Engineer: A tyrosine stands where a nonpolar patch meets a row of acidic side chains on our target, a bacterial tetratricopeptide repeat protein.

The target sequence is: MRNAADILERAEVLEEKGNYAEAERLYKKALALKSKDVASNSSELVPYIYNLAMAQYVVDHLDDALLSFNRLLSILSTDEEHISGEIKEIRGLIADIKKEMEEGNAADLPMAAGA

The starting minibinder, 81 residues long, is: MDAEEEIEELEEFLDELLERKEKKAKESDNSFVRYFVPKLLKLAERYLDDIKKEEDEEEVEEKLADLRRILRKIRRIIERQ

This is the structural model for those sequences.
């Protein structure tokens, strides 16, 4: 019940049910608990930070998501066995978030040519 | 635009994204598209179902905004792949 891994699993269940707002709260709690057990740059934090960042992105907490993805990138970039595909994907998400922030509230639904 | 027209437009948008996801999954080994995008599409379907059942116009408008936002995020992810 107070185990970080148990809380992470509960957050994933909420996510599967579509409740990303509540999942974000639990991901924050799980990350906080896990952070007490490991170094701040530990690769063990990766699944916790990744899940949190994705939930923040879904609920449109863009500033928070950006901070979380940048922290994740920092951890992955210091790993001797960096996985270039994962790093590239995270950089892409960071770029997407920045673009969404620059566009503000512009609706960008599928636009027929000339519309 | 009234809510009924927007619901239909977003439903078509969702259908298009479902088709793109199936094509992209066949062409890509990207694990992110494979696991996260289906969860987002399921969320979009849930929002659409909720909108169709909702009678409060303010709630419908709010849920439509959320659905548009989620669909745009899905599109960006798929197109980057």
């Amino acid at each position: 019940m107070r185990n970080a891994a148990d809380i992470l699993e509960r957050a994933e269940v909420l996510e599967e049910k579509g409740n990303y707002a509540e999942a974000e709260r639990l991901y924050k709690k799980a990350l906080a608990l896990k952070s007490k057990d490991v170094a701040s740059n530990s690769s063990e934090l990766v699944p916790y930070i990744y899940n949190l960042a994705m939930a923040q992105y879904v609920v449109d907490h863009l500033d928070d998501a950006l901070l979380s993805f940048n922290r994740l990138l920092s951890i992955l970039s210091t790993d001797e066995e960096h996985i270039s595909g994962e790093i590239k994907e995270i950089r892409g998400l960071i770029a997407d978030i920045k673009k969404e922030m620059e566009e503000g509230n512009a609706a960008d639904l599928p636009m027929a040519a000339g519309a | 635009m009234d809510a009924e027209e927007e619901i239909e437009e977003l439903e078509e948008f969702l259908d298009e994204l479902l088709e793109r996801k199936e094509k992209k999954a066949k062409e890509s080994d990207n694990s992110f598209v494979r696991y996260f995008v289906p969860k987002l599409l399921k969320l979009a379907e849930r929002y659409l179902d909720d909108i169709k059942k909702e009678e409060d116009e303010e709630e419908v408008e709010e849920k439509l905004a959320d659905l548009r936002r989620i669909l745009r995020k899905i599109r960006r992810i798929i197109e980057r792949q």

Analyst: That is the target's Tyr57, and the binder meets the surface around it with helices 2 and 3. Every structure and outcome here comes from computation, not from an assay.

Engineer: What happens with K39R and L43W, both in helix 2?

Analyst: The modelled interaction is essentially unchanged, so the start remains the running best. Arg39 keeps the lysine's salt bridge to target Glu15 and adds hydrogen bonds to target Tyr27 and Asn51. Trp43 lies against target Tyr20 and Val58, where leucine met Gly18 and Tyr20. The binder shifts and gives up contacts elsewhere, which may cancel these additions.

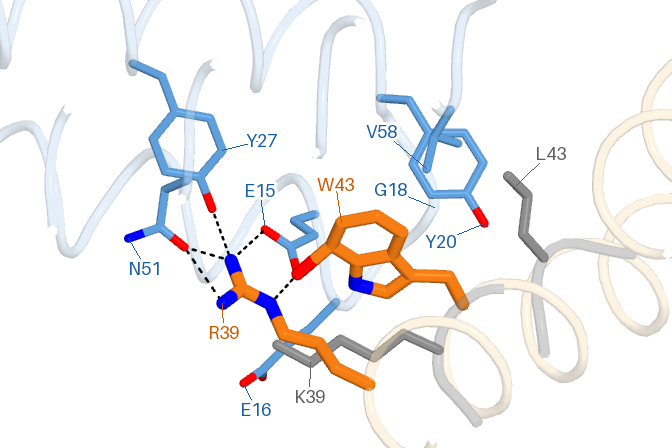
L43W and K39R near target Glu15, Tyr20, Asn51 and Val58, with old side chains gray, new ones orange and target residues blue. The close-ups each come from a single predicted structure, whose polar contacts are dashed; a bond that most other predictions lack is treated as absent in the text.

Engineer: And K73N with R80M, in helix 3?

Analyst: A large predicted loss. Lys73 pairs with target Asp60 and Glu100 and hydrogen-bonds to the backbone of Tyr57, while binder Arg80 pairs with target Asp96. The variant cannot be placed reliably, but removing two positive charges from opposite an acidic surface is a likely cause.

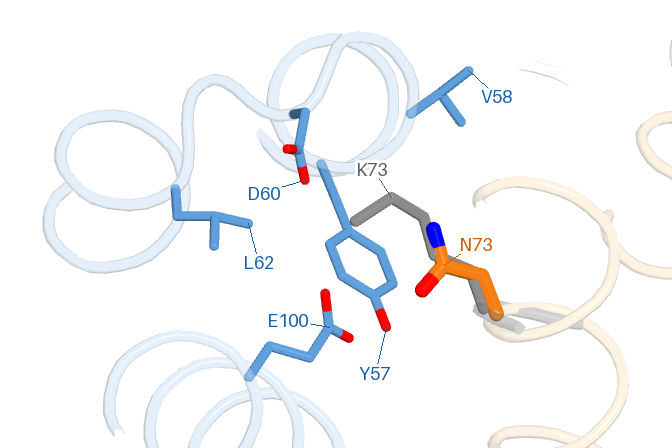
K73N, laid onto the earlier pose, near target Tyr57, Asp60 and Glu100.

Engineer: How do R72M and R76E fare on that helix?

Analyst: The modelled interaction gets much weaker. Arg72 only grazes target Leu109, whereas Arg76 forms salt bridges with target Glu100 and Glu103. The new arrangement is uncertain, though those acids would plausibly repel a glutamate.

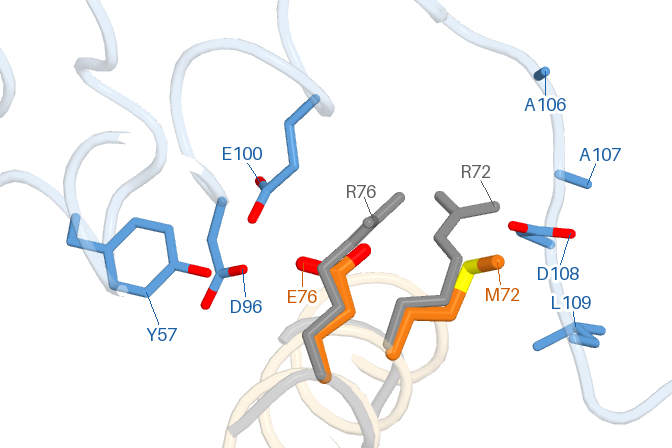
R76E and R72M, laid onto the earlier pose, near target Asp96, Glu100 and Leu109.

Engineer: Suppose the same positions take R72Y and R76I.

Analyst: That is also a large predicted loss, with no dependable pose. Isoleucine is uncharged, so repulsion cannot explain both designs. Losing Arg76's salt bridges fits both, although Arg72 changes each time too.

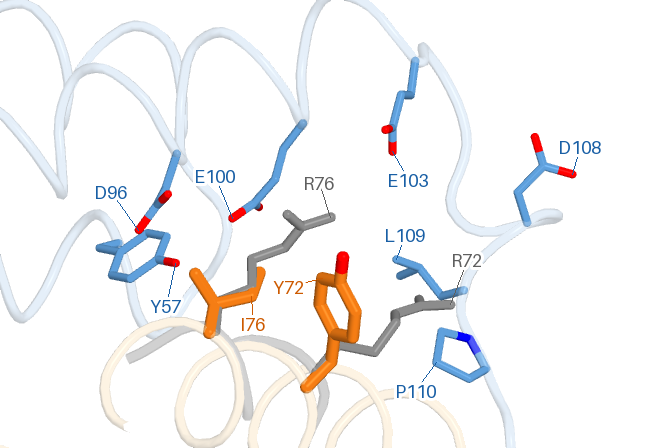
R76I and R72Y near target Glu100, Glu103 and Leu109.

Engineer: What about L40I in helix 2, together with R80Q?

Analyst: The predicted loss is large, and the binder's placement is unresolved. Leu40 rests on target Val58, and isoleucine keeps its nonpolar character with different branching. Glutamine can hydrogen-bond but cannot replace Arg80's charge pairing with target Asp96, making it the likelier cause.

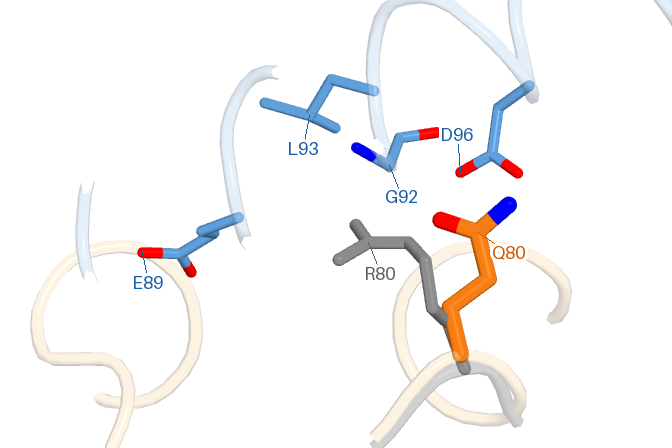
R80Q, laid onto the earlier pose, near target Glu89, Gly92 and Asp96.

Engineer: Where do F36Y and R80A lead?

Analyst: To a much weaker modelled interaction. Phe36, in helix 2, sits against target Met54 and Val58, a nonpolar setting that may not suit a hydroxyl. Alanine removes Arg80's reach and charge. Without a trustworthy structure, either explanation stays open.

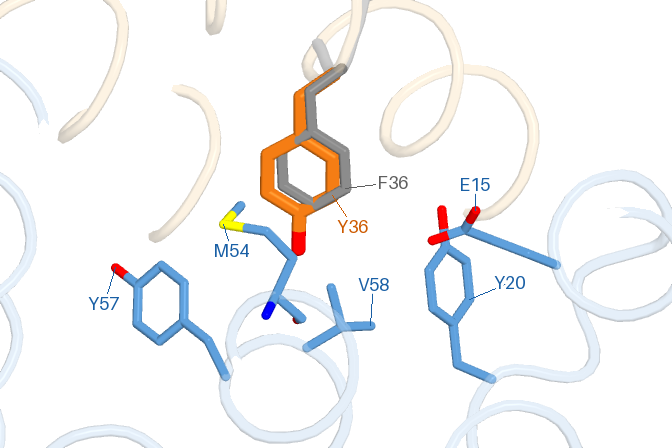
F36Y, laid onto the earlier pose, near target Met54, Tyr57 and Val58.

Engineer: Take F32Y and R46V, both in helix 2.

Analyst: They give a predicted loss. Phe32 touches target Tyr50, Met54, Glu89 and Leu93, and Arg46 donates a hydrogen bond to the backbone of target Lys17. Valine's side chain cannot make that bond, and tyrosine's hydroxyl may be awkward to bury, but the new contacts are too uncertain to tell.

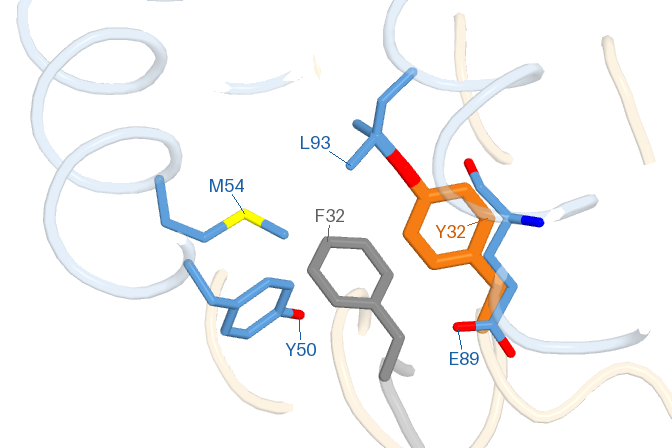
F32Y near target Tyr50, Met54, Glu89 and Leu93.

Engineer: How does R46S with R80Y compare?

Analyst: The modelled interaction gets far weaker, and no reliable pose emerges. Serine is probably too short to reach target Lys17, while tyrosine offers bulk but no positive charge to target Asp96.

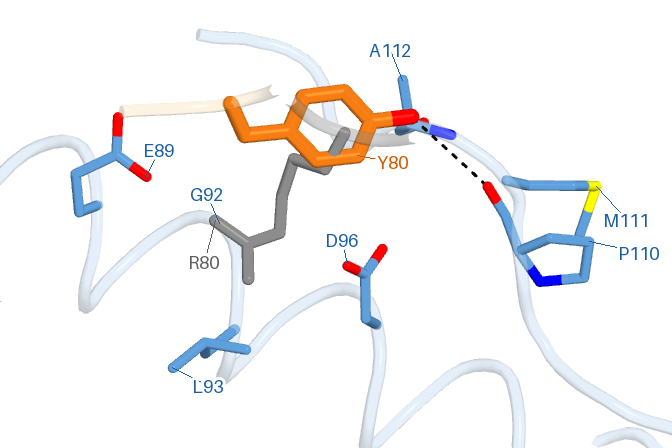
R80Y near target Glu89, Gly92, Leu93 and Asp96.

Engineer: What comes of K42R in helix 2 and K73E?

Analyst: A large predicted loss. Lys42 only brushes target Glu16, and arginine preserves its charge. K73E puts an acid where lysine bridged target Asp60 and Glu100. The geometry is undetermined, but as with K73N, losing those bridges is a reasonable explanation, perhaps compounded here by repulsion.

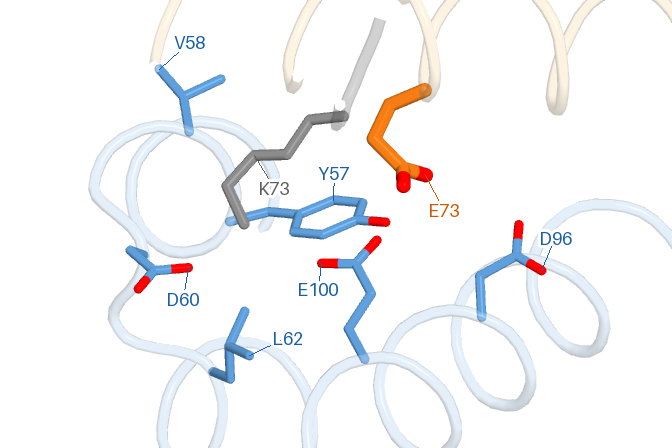
K73E near target Tyr57, Asp60 and Glu100.

Engineer: And N30H, in the loop before helix 2, with R69F in helix 3?

Analyst: This design shows a large predicted loss and no settled placement. Asn30 hydrogen-bonds to target Glu89, and Arg69 forms a salt bridge with target Asp60. Phenylalanine cannot make that bridge, and histidine may not reproduce asparagine's geometry.

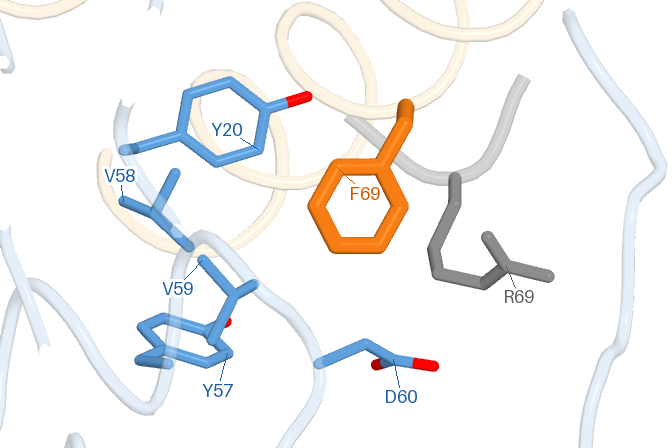
R69F near target Val58, Val59 and Asp60.

Engineer: What do Y35D and K42H do in helix 2?

Analyst: They bring a large predicted gain and are carried into a new running best. Tyr35 has no consistent partner, but Asp35 hydrogen-bonds to target Tyr50. His42 bonds to the backbone of target Glu16, which lysine hardly reached. Binder Phe32 trades target Met54 and Glu89 for Val46, binder Val33 settles against target Tyr50 and Glu89, and binder Arg69 loses its salt bridge. The new hydrogen bonds may seat helix 2 better, though neither change can be credited alone.

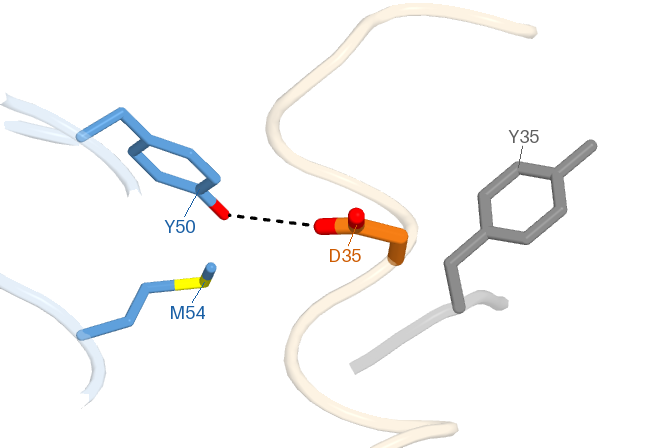
Y35D near target Tyr50 and Met54.

Engineer: From that design, what about L43I and R80Y?

Analyst: The modelled interaction gets much weaker. Leu43 covers target Gly18 and Tyr20. In the running best, Arg80 bridges target Glu89 and Asp96 and hydrogen-bonds to the backbone of Gly92. The variant has no credible pose, but tyrosine cannot supply those salt bridges, and isoleucine's branching may also matter.

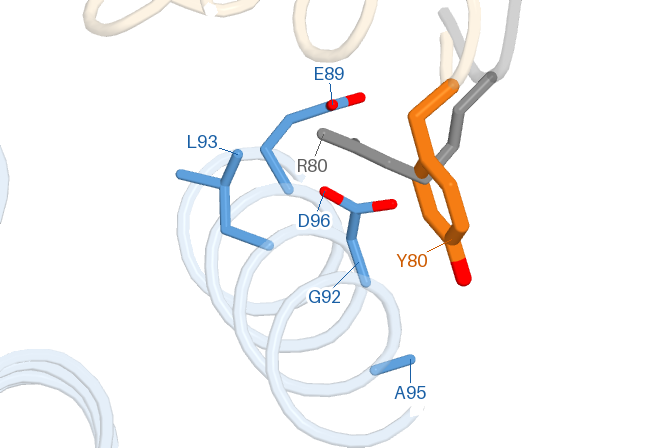
R80Y near target Glu89, Gly92 and Asp96.

Engineer: How about S31G in the loop and R68K in helix 3?

Analyst: The modelled interaction gets stronger, and both changes join the running best. Ser31 leans on target Glu86, whereas glycine only skims it and Ile83. Lys68 grazes target Leu109, where arginine had no lasting contact. These contacts hardly explain the gain. Glycine may let the loop adjust, since binder Asn30, Phe32 and Phe36 pick up packing against target Glu89, Leu72 and Tyr50, respectively.

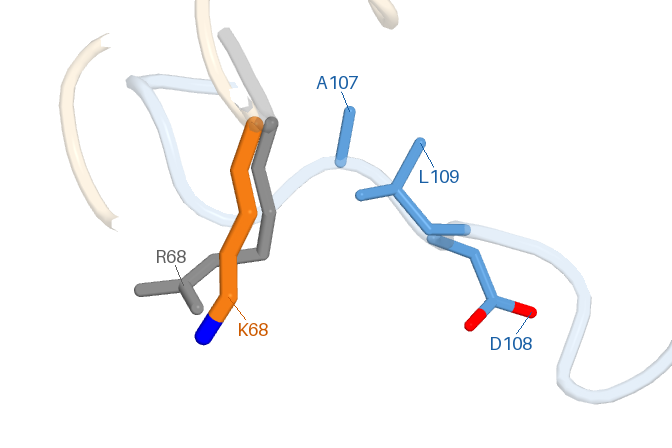
R68K near target Ala107, Asp108 and Leu109.

Engineer: What if F32Y is combined with K39R?

Analyst: The result is a predicted loss. Phe32 now nestles among target Val46, Tyr50, Leu72, Leu76 and Glu86, and tyrosine retains only Val46 from that packing. Arg39 keeps the bridge to target Glu15 and bonds to Asn51, but gives up lysine's packing against target Glu15 and Met54. The binder shifts, and its Asp35 loses target Tyr50. A hydroxyl may suit the largely nonpolar pocket poorly, though Arg39 could contribute.

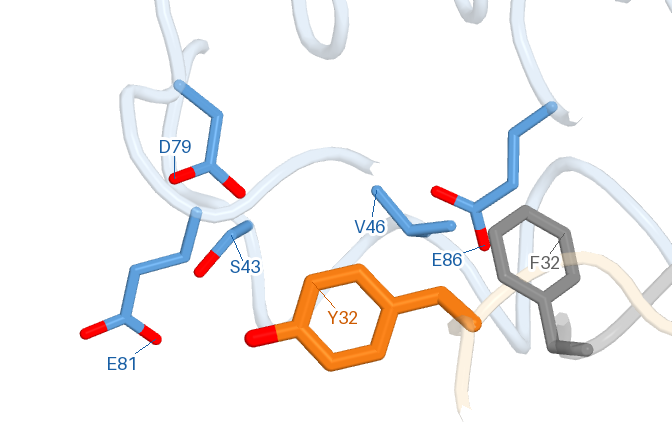
F32Y, with the old binder laid onto the new pose, near target Ser43, Val46 and Glu86.

Engineer: And F36Y alongside L43D?

Analyst: A large predicted loss. Phe36 is surrounded by target Tyr50, Met54, Tyr57, Phe69 and Leu93. In a shifted pose, Tyr36 keeps only Tyr50 and Met54 of those partners and hydrogen-bonds to target Glu15 and Tyr27. Asp43 abandons leucine's contacts with target Gly18 and Tyr20 and lies close to the like-charged Glu15. Lost packing and repulsion probably outweigh the new bonds.

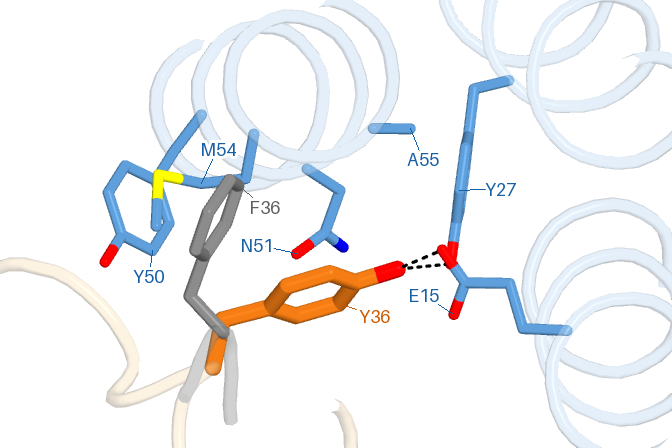
F36Y, with the old binder laid onto the new pose, near target Glu15, Tyr27, Tyr50 and Met54.

Engineer: What is the verdict on L43A with R69K?

Analyst: The modelled interaction becomes far weaker. Ala43 touches target Tyr20 and Val58 but loses Gly18. Lys69 forms a salt bridge with target Asp60 but lacks arginine's hydrogen bond to the backbone of target Val58. Binder Asn30, Phe32 and Val33 also lose contacts. Alanine may leave space unfilled, but the local swaps do not clearly account for so large an effect.

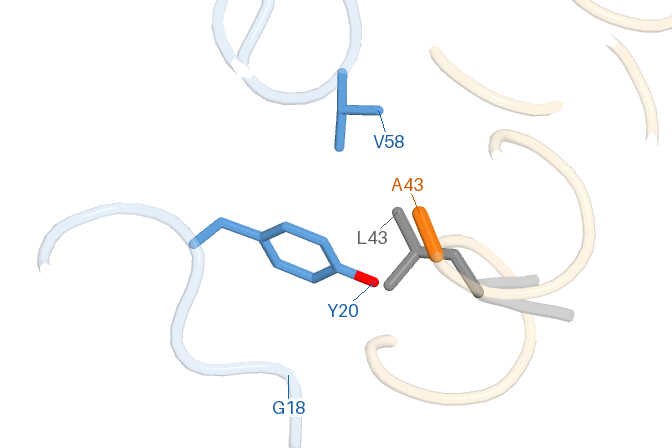
L43A near target Gly18, Tyr20 and Val58.

Engineer: Consider R20E in helix 1 with R80G.

Analyst: That pair produces a large predicted loss. Position 20 has no stable target contact before or after, while Gly80 forfeits arginine's links to target Glu89, Gly92 and Asp96. The binder moves, and its Phe32 leaves target Leu72 and Leu76. R80G is the likelier cause, and glycine may also loosen the helix end.

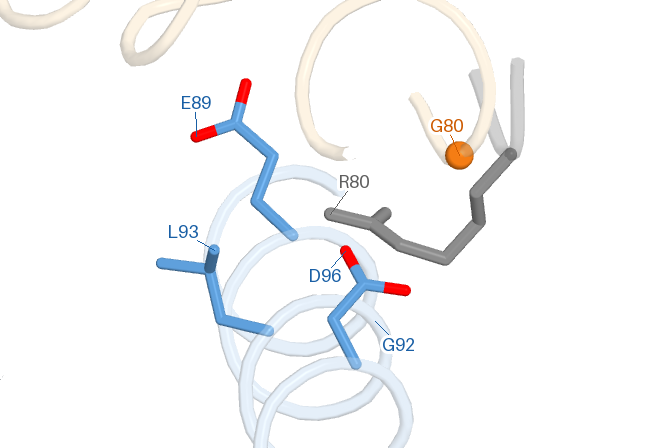
R80G near target Glu89, Gly92, Leu93 and Asp96.

Engineer: And F32Y with R80G?

Analyst: Again the modelled interaction gets much weaker. Tyr32 stays against target Val46, Tyr50 and Glu86 but lacks phenylalanine's contacts with Leu72 and Leu76. Gly80 keeps none of arginine's partners, and binder Asp35 and Phe36 both lose target Tyr50. Either change plausibly contributes.

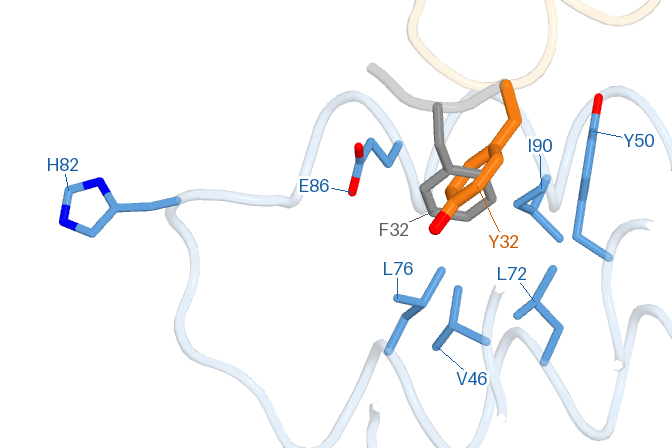
F32Y near target Val46, Tyr50, Leu72, Leu76 and Glu86.

Engineer: Which design comes out best overall?

Analyst: The one carrying S31G, Y35D, K42H and R68K, a large predicted gain over the start, with a confidently modelled interface.

Its sequence is: MDAEEEIEELEEFLDELLERKEKKAKESDNGFVRDFVPKLLHLAERYLDDIKKEEDEEEVEEKLADLKRILRKIRRIIERQ

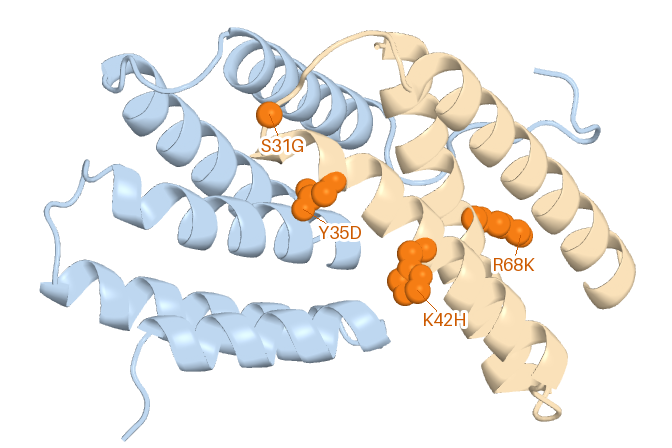
The final complex, with the target pale blue, the binder pale orange and side chains that differ from the start as orange spheres.

Engineer: So what does this target want from a binder?

Analyst: The changes all come in pairs, so the preference at any one position is an inference. On binder helix 3, the predictions favor long, positively charged side chains facing the target's acids. Arg80 reaches target Glu89 and Asp96, Lys73 lies along target Tyr57 while bridging Asp60 and Glu100, and Arg76 meets target Glu103. Arg69 adds a bond to the backbone of target Val58.

On binder helix 2, they favor nonpolar bulk: Phe32 against target Val46, Leu72 and Leu76, Phe36 among target Tyr50, Met54 and Phe69, and Leu43 over target Tyr20, where tryptophan also appears tolerated. Around that core they favor polar partners, with binder Asp35, Lys39 and His42 meeting target Tyr50, Glu15 and the Glu16 backbone, respectively. Glycine at binder position 31 may help the nearby rings settle.

The predictions argue against neutralizing or reversing the binder's charges at 73, 76 and 80, adding a hydroxyl to Phe32 or Phe36, or making position 43 small or acidic. An extra hydrogen bond does not appear to pay when it comes at the cost of the aromatic packing.